Designing a minibinder for a cytidyltransferase-like protein

How can a small helical protein grip a surface that mixes oily side chains with polar groups and exposed backbone? The binder must cover the oily parts without stranding polar atoms away from water. This is the problem posed by a site on the cytidyltransferase-like domain-containing protein of Oceanospirillum multiglobuliferum.

Target sequence: MRTMTVKNRALVIGIFDLFHVGHLRYLQYARSVAQQLVVALGSDQVCLRSKGKLPIIPQSQRMELLQGFGWIDEVNFIPCSLSETEQSVAWMLKWRIDHVVVGGDWEHSERWQKLEPLLNSKGISVEYSPYTTEISTTGIVNKIRSTH

Starting binder, 71 residues: SPREAEIRRLRAEIARLMDEVRRLKDRELARRIVASVRLYASLAPGTPNDVRILRVLVEILRDAIERERAQ

A model of the two together, with the target as the first chain:
Amino acid sequence: MRTMTVKNRALVIGIFDLFHVGHLRYLQYARSVAQQLVVALGSDQVCLRSKGKLPIIPQSQRMELLQGFGWIDEVNFIPCSLSETEQSVAWMLKWRIDHVVVGGDWEHSERWQKLEPLLNSKGISVEYSPYTTEISTTGIVNKIRSTH
Amino acid sequence: SPREAEIRRLRAEIARLMDEVRRLKDRELARRIVASVRLYASLAPGTPNDVRILRVLVEILRDAIERERAQ
Repeated sequence: MRTMTVKNRALVIGIFDLFHVGHLRYLQYARSVAQQLVVALGSDQVCLRSKGKLPIIPQSQRMELLQGFGWIDEVNFIPCSLSETEQSVAWMLKWRIDHVVVGGDWEHSERWQKLEPLLNSKGISVEYSPYTTEISTTGIVNKIRSTH
Repeated sequence: SPREAEIRRLRAEIARLMDEVRRLKDRELARRIVASVRLYASLAPGTPNDVRILRVLVEILRDAIERERAQ
């Protein structure tokens, strides 16, 4: 039974390279707040451009594993880097997204400080997940060393 | 059934390959790969694509072994 606050189409975004429990909790949370869950999966090239190295798991395998869950409604490759602010708003509108669940480690980031108000102006809400996309024994901020 | 036999075969292969991956030189990467494979393998039962998921996991483990041998 859905509540009046449940969103229609939630978006999560990630590379999901070496899948771990943090990724799982993040996806399950996003699934719980919407009727449909859409994943924007980072391609190998988007990851190379943003993090300076290729993922360990090639994009085709990452796509197949996420599609295999059965409770994720759509998995698509992200059309452009999220640093392309206007283009990112455009493809989220094209995908009919009405809610974005962002990994908690991105809260207060420069990227999402720019994206969030623009998305809100188009009727797309943004929330920051209580779950991070990193499993870390040394803290989240220190563990994104490969991103620059 | 043939499908159940294939699942058993794939799980045995995954277990064997995980043992090989655990012995790779890059201990942290090996640990992360094994943990990831184990998580997916625990989630595969009852999915529409459980055989397909298991086959991808075999590929991931073999690729990890091959990558280190090529270094």

The binder faces the site with its second and third helices. All complexes here are computer models, and every binding outcome is a prediction drawn from them. Each step makes one or more swaps in the incumbent, the best design so far.

1. What does p.Tyr40His do, where the binder's tyrosine in helix 2 rests against target Phe19, Leu65 and Phe69? The variant is predicted to bind more tightly and becomes the incumbent. Histidine meets the same three residues, so the contacts do not explain the gain, though a smaller side chain may fit more comfortably.

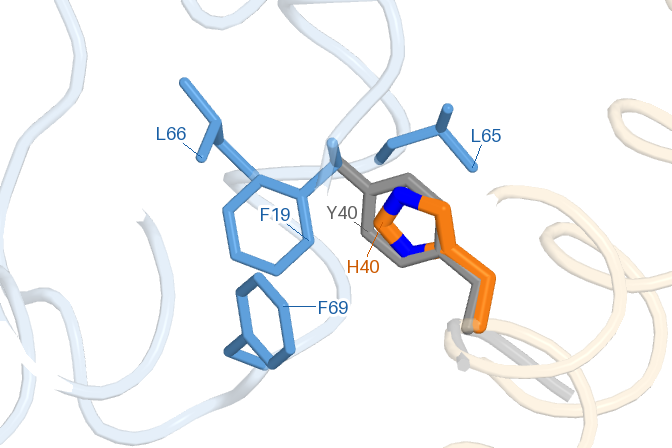
The swap p.Tyr40His beside target Phe19, Leu65, Leu66 and Phe69, with the old side chain gray, the new one orange and target residues blue. The close-ups each come from a single predicted structure, whose polar contacts are dashed; the text follows the consensus of the predictions, so the two can differ.

2. How does p.Arg67Gln fare, replacing a helix 3 arginine that hydrogen-bonds to the backbone of target Ile56? Predicted binding is much weaker. The binder shifts, and glutamine lies against target Val21 instead. The shorter, neutral side chain may be unable to maintain the original anchor.

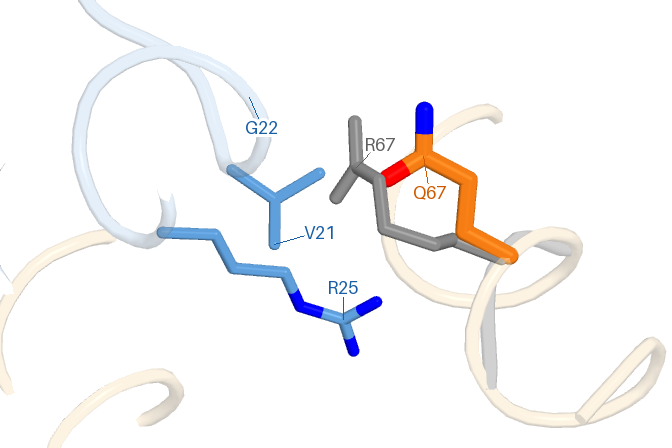
The swap p.Arg67Gln near target Val21, Gly22 and Arg25, with the old binder overlaid on the new pose.

3. What follows from p.Asp63Leu, at a helix 3 aspartate that only grazes target Gln61? This design is predicted to bind far more weakly. Leucine settles against target Pro58 as the binder moves, suggesting that an oily group at this edge favors a different, poorer placement.

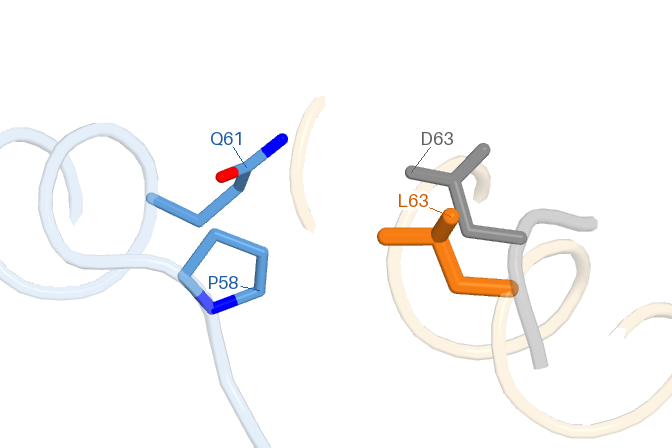
The swap p.Asp63Leu with target Pro58 and Gln61.

4. What happens with p.Pro2Ala, p.Pro45Ala, p.Asn49Ala and p.Glu59Gln together? Neither proline has a steady target contact, loop residue Asn49 brushes target Gly68, and Glu59 in helix 3 hydrogen-bonds to target Gln61. The model predicts tighter binding, and all four swaps enter the incumbent. Ala49 now sits against Gly68, Gln59 only skims Gln61, and the other two alanines make no steady contact. A small side chain may suit the approach to glycine, but no single swap can take the credit.

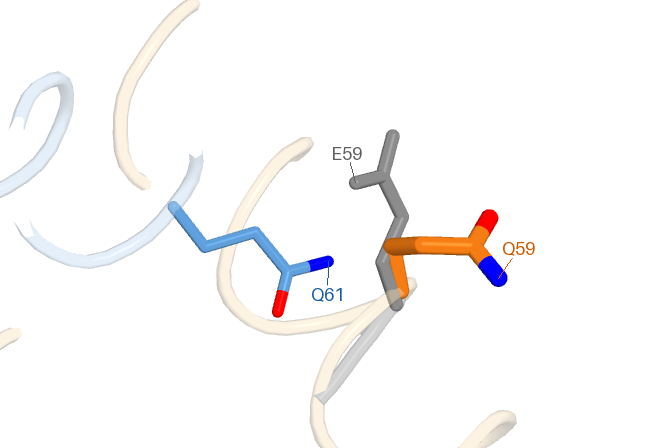
The swap p.Glu59Gln with target Gln61.

5. How do p.Ser36Asn, p.Leu39Ile, p.Leu43Thr and p.Ile60Leu combine? Ser36 touches target Leu18 and hydrogen-bonds to the Phe19 backbone. Leu39 covers target Phe19 and His20, Leu43 covers Leu24 and Phe69, and Ile60 meets Ile57. The combination is predicted to bind much more weakly, with no reliable placement. Even related side chains differ in reach and branching, which may disturb several close fits at once.

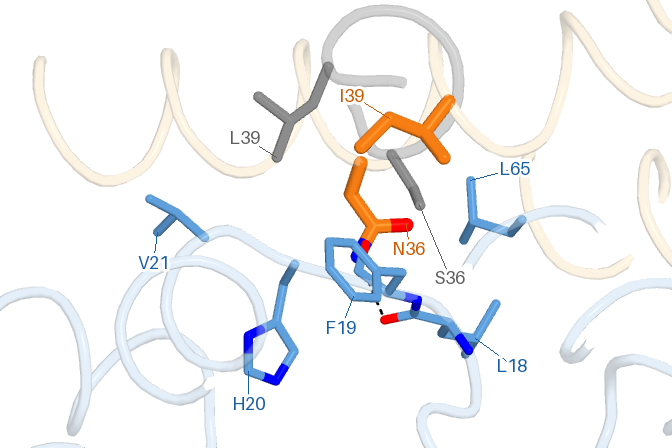
The swaps p.Ser36Asn and p.Leu39Ile with target Leu18, Phe19, His20, Val21 and Leu65.

6. What comes of p.Leu29Asn, p.Leu39Tyr, p.Arg52Gln and p.Ile53Val? In helix 2, Leu29 rests on target Ile56, and Leu39 on Phe19 and His20. In helix 3, Arg52 forms a salt bridge with target Glu64, while Ile53 meets Leu65 and Gly68. Far weaker binding is predicted, and the model cannot place the binder with confidence. Lost charge pairing and altered packing could both contribute.

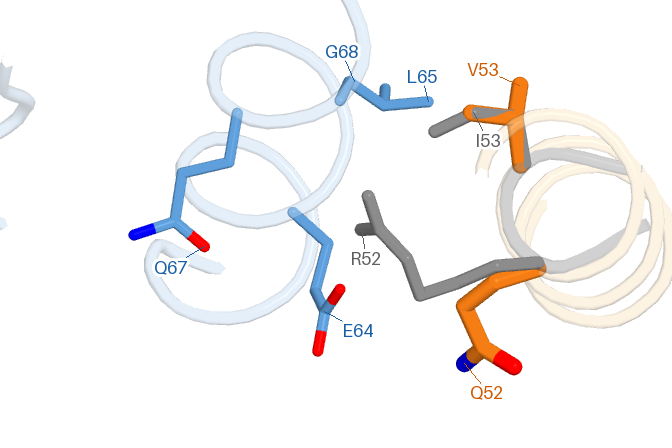
The swaps p.Ile53Val and p.Arg52Gln, overlaid on the earlier pose, with target Glu64, Leu65, Gln67 and Gly68.

7. What is the effect of p.His40Val, where the incumbent's histidine now touches target Phe19 and Leu65? Predicted binding is about the same, so histidine stays. Valine keeps both contacts and adds target Phe69, while binder Leu43 also reaches Phe19. This oily patch apparently does not require a ring, and the extra contacts bring no clear gain.

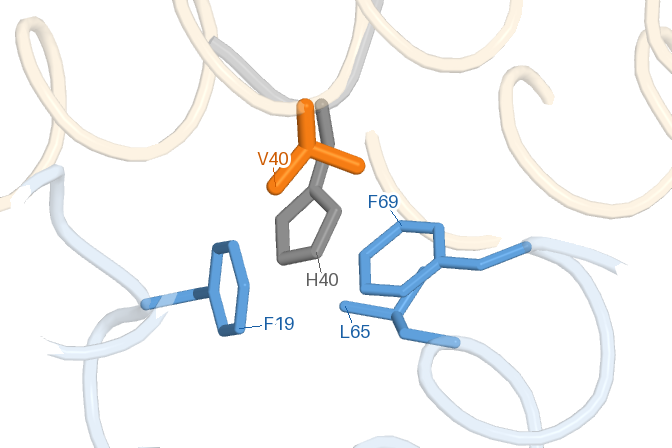
The swap p.His40Val with target Phe19, Leu65 and Phe69.

8. Where do p.Arg32Glu, p.Leu43Ile, p.Ile53Val and p.Leu57Ile lead? Arg32 lies against target Leu18, Leu43 against Leu24 and Phe69, and Ile53 against Leu65 and Gly68, while Leu57 has only a glancing contact with Leu65. The variant is predicted to bind far more weakly and has no dependable pose. The charge reversal or the three reshaped oily side chains might be responsible, but their effects cannot be separated.

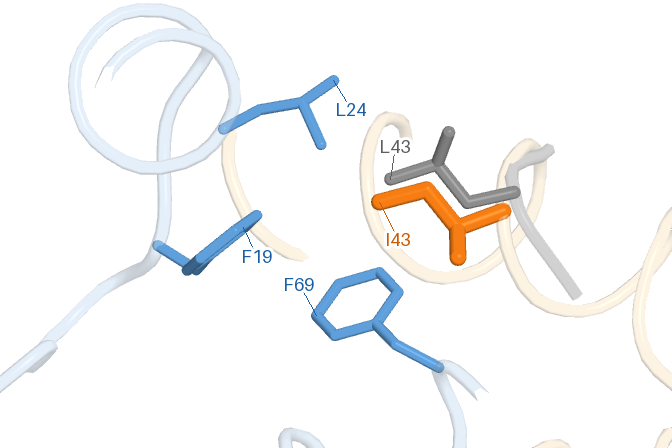
The swap p.Leu43Ile, overlaid on the earlier pose, with target Phe19, Leu24 and Phe69.

9. What does p.Val56His do, at a helix 3 valine nestled among target Gln61, Glu64 and Leu65? Binding is predicted to be much weaker, and no convincing complex emerges. The larger, polar ring probably crowds a spot where the binder runs close to the target's helix.

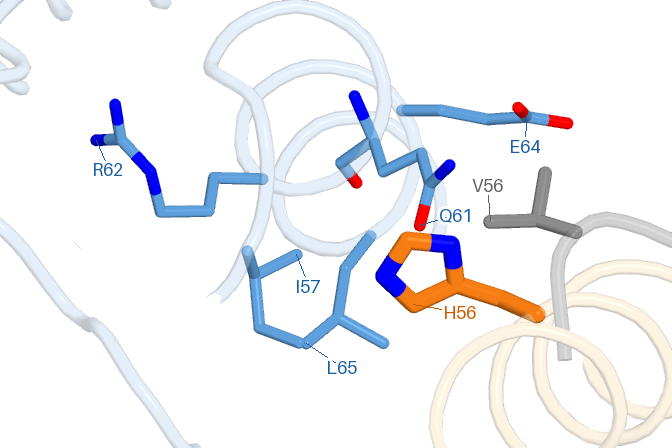
The swap p.Val56His with target Ile57, Gln61, Arg62, Glu64 and Leu65.

10. How does the site respond to p.Ile53Phe, where isoleucine contacts target Leu65 and Gly68? The prediction is for far weaker binding, with the binder's position left uncertain. Glycine lets a neighboring chain approach closely, and a rigid phenyl ring may hold the two surfaces apart.

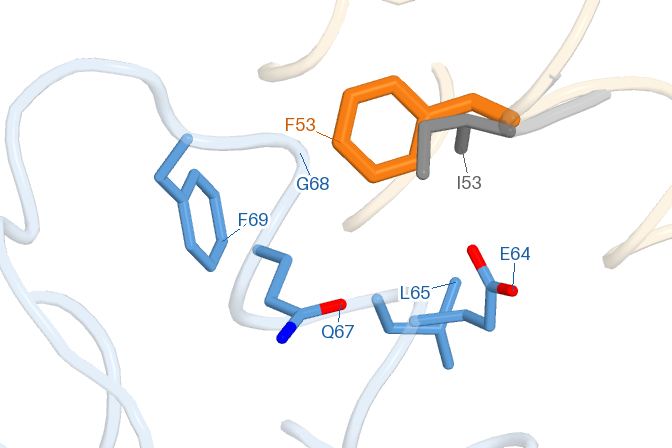
The swap p.Ile53Phe, overlaid on the earlier pose, with target Glu64, Leu65, Gln67, Gly68 and Phe69.

11. What about p.His40Leu, again replacing the histidine against target Phe19 and Leu65? The variant is predicted to bind about as tightly as the incumbent, which is retained. Leucine keeps those contacts and reaches target Phe69, but binder Ile53 loses touch with Leu65. The position seems to accept several shapes smaller than tyrosine.

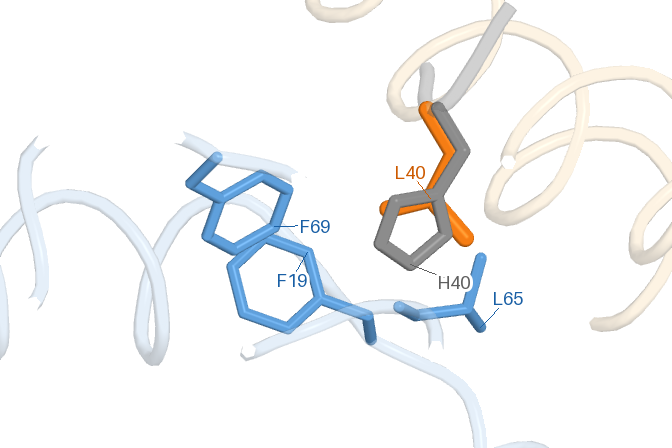
The swap p.His40Leu with target Phe19, Leu65 and Phe69.

12. What results from p.Arg52Met, at the arginine paired with target Glu64? This swap gives much weaker predicted binding. Methionine finds no steady partner, and the binder shifts. It offers length without positive charge, which suggests that the salt bridge helps hold helix 3 in place.

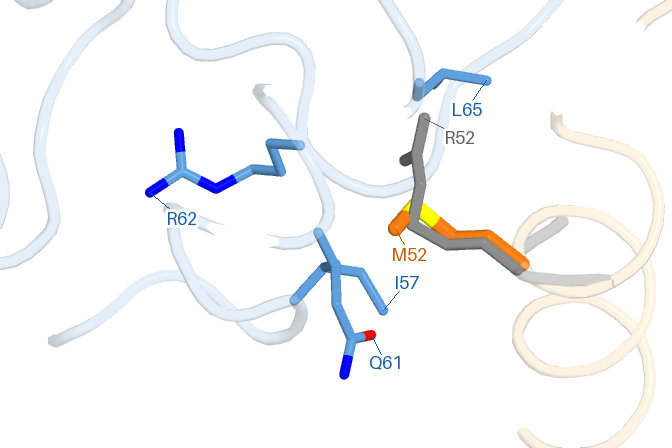
The swap p.Arg52Met near target Ile57, Gln61, Arg62 and Leu65, with the old binder overlaid on the new pose.

13. How do p.Leu39Asn, p.Leu43Tyr, p.Arg52Val and p.Val56Thr fare together? The two leucines cover target Phe19, His20, Leu24 and Phe69, Arg52 pairs with Glu64, and Val56 meets Gln61, Glu64 and Leu65. The design is predicted to bind much more weakly, without a trustworthy pose. Losing the arginine could be enough, as step 12 suggests, though polar groups at the three packing positions may add to the cost.

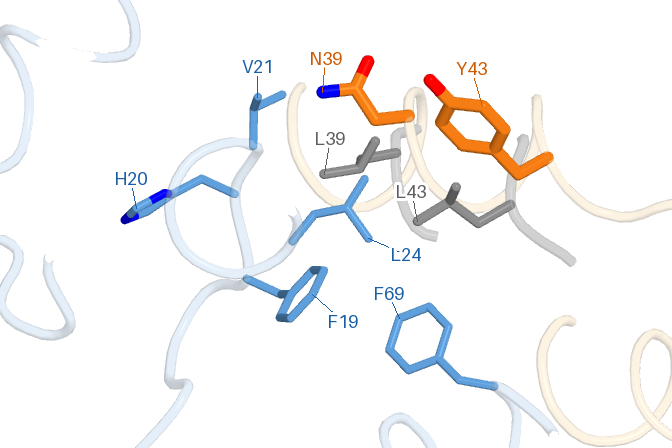
The swaps p.Leu39Asn and p.Leu43Tyr, overlaid on the earlier pose, with target Phe19, His20, Val21, Leu24 and Phe69.

14. What happens when p.Met18Ala, p.Arg38Glu and p.Glu66Ala accompany p.His40Leu? Of the old residues, only His40 steadily touches the target, at Phe19 and Leu65. Predicted binding hardly changes, and the incumbent stays. As in step 11, Leu40 adds target Phe69 while binder Ile53 loses Leu65. The other three positions still make no steady contact, which probably explains their tolerance.

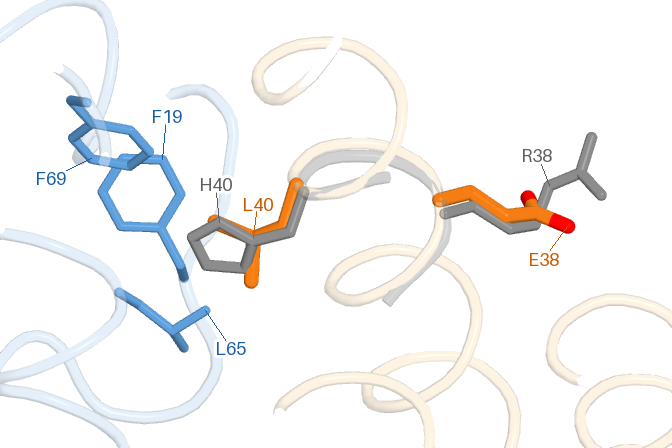
The swaps p.His40Leu and p.Arg38Glu with target Phe19, Leu65 and Phe69.

15. What does p.Leu43Asp do, where the helix 2 leucine lies on target Leu24 and Phe69? The binder is predicted to bind far more weakly. Its pose changes, leaving aspartate with no steady target contact. Burying a carboxylate against these oily residues would cost it its water and offer no charge partner in return.

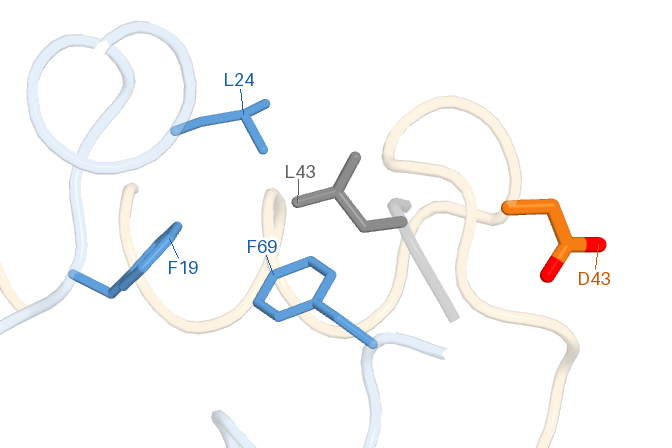
The swap p.Leu43Asp with target Phe19, Leu24 and Phe69.

16. What follows from p.Leu39Ser, p.Ala49Met, p.Leu57Phe and p.Arg67Tyr? Leu39 covers target Phe19 and His20, and Ala49 meets Gly68. Leu57 and Arg67 only brush target Leu65 and Ile56, respectively, in this incumbent. Much weaker binding is expected, and the model finds no credible placement. Serine may leave a gap while methionine and phenylalanine crowd their surroundings, but no one cause is isolated.

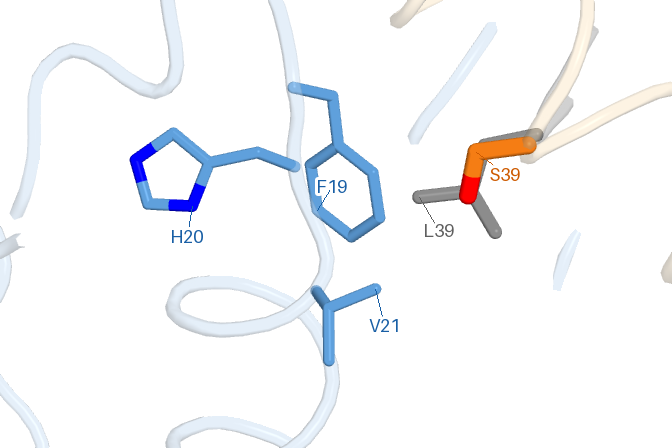
The swap p.Leu39Ser, overlaid on the earlier pose, with target Phe19, His20 and Val21.

17. How do p.Leu29Glu, p.His40Leu, p.Arg52Asp and p.Leu57Tyr act together? Leu29 rests on target Ile56, His40 touches Phe19 and Leu65, Arg52 pairs with Glu64, and Leu57 grazes Leu65. The variant is predicted to bind far more weakly, and its pose is unresolved. Leu40 is tolerated alone, so suspicion falls on the other swaps, especially an aspartate that could repel target Glu64.

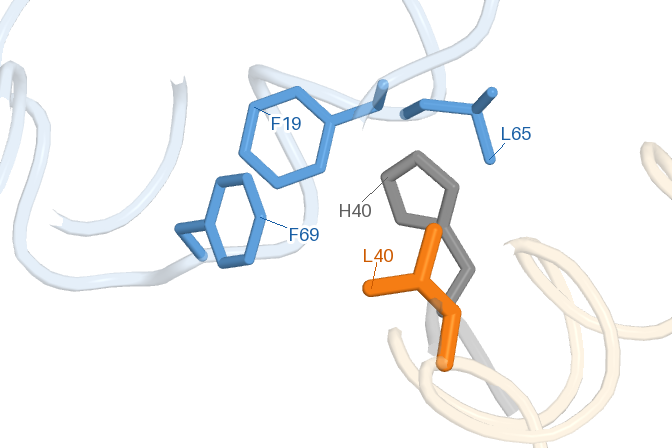
The swap p.His40Leu, overlaid on the earlier pose, with target Phe19, Leu65 and Phe69.

The best design overall comes from step 4 and carries p.Pro2Ala, p.Tyr40His, p.Pro45Ala, p.Asn49Ala and p.Glu59Gln. It is predicted to bind much more tightly than the starting binder, with a confidently modeled interface.

Final binder: SAREAEIRRLRAEIARLMDEVRRLKDRELARRIVASVRLHASLAAGTPADVRILRVLVQILRDAIERERAQ

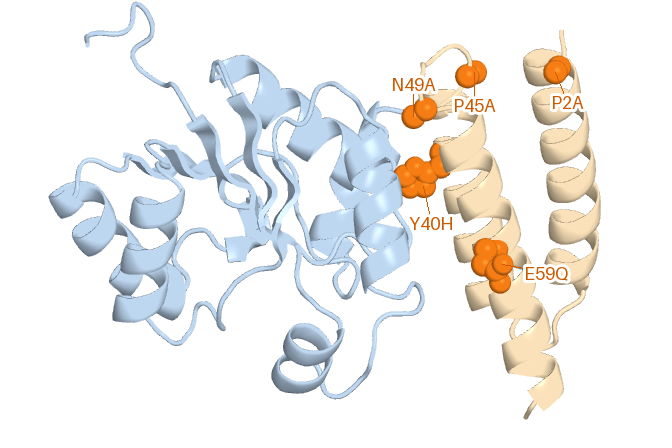
The whole final complex, with the target pale blue, the binder pale orange and side chains that differ from the start shown as orange spheres.

What does this target want from a binder? Along helix 2, the predictions favor an oily Leu43 against target Leu24 and Phe69, and a moderately sized residue at position 40 against Phe19 and Leu65, where histidine, valine and leucine do about equally well. Along helix 3, they favor positively charged Arg52 opposite target Glu64, compact Val56 against the target's helix, and aliphatic Ile53 beside Leu65 and Gly68.

Other contacts are present in the favored design but are never tested singly. Binder Ser36 hydrogen-bonds to the target's Phe19 backbone, and small Ala49 sits by Gly68. Binder Leu29 and Ile33 cover target Ile56, Arg32 lies on Leu18, Leu39 on Phe19 and His20, and Ile60 on Ile57.

The predictions argue against a negative charge at binder position 43, loss of the positive charge at 52, and bulky rings at 53 or 56. They also favor keeping Asp63 over leucine and Arg67 over glutamine, since even these lightly contacting edge positions can change how the whole binder sits.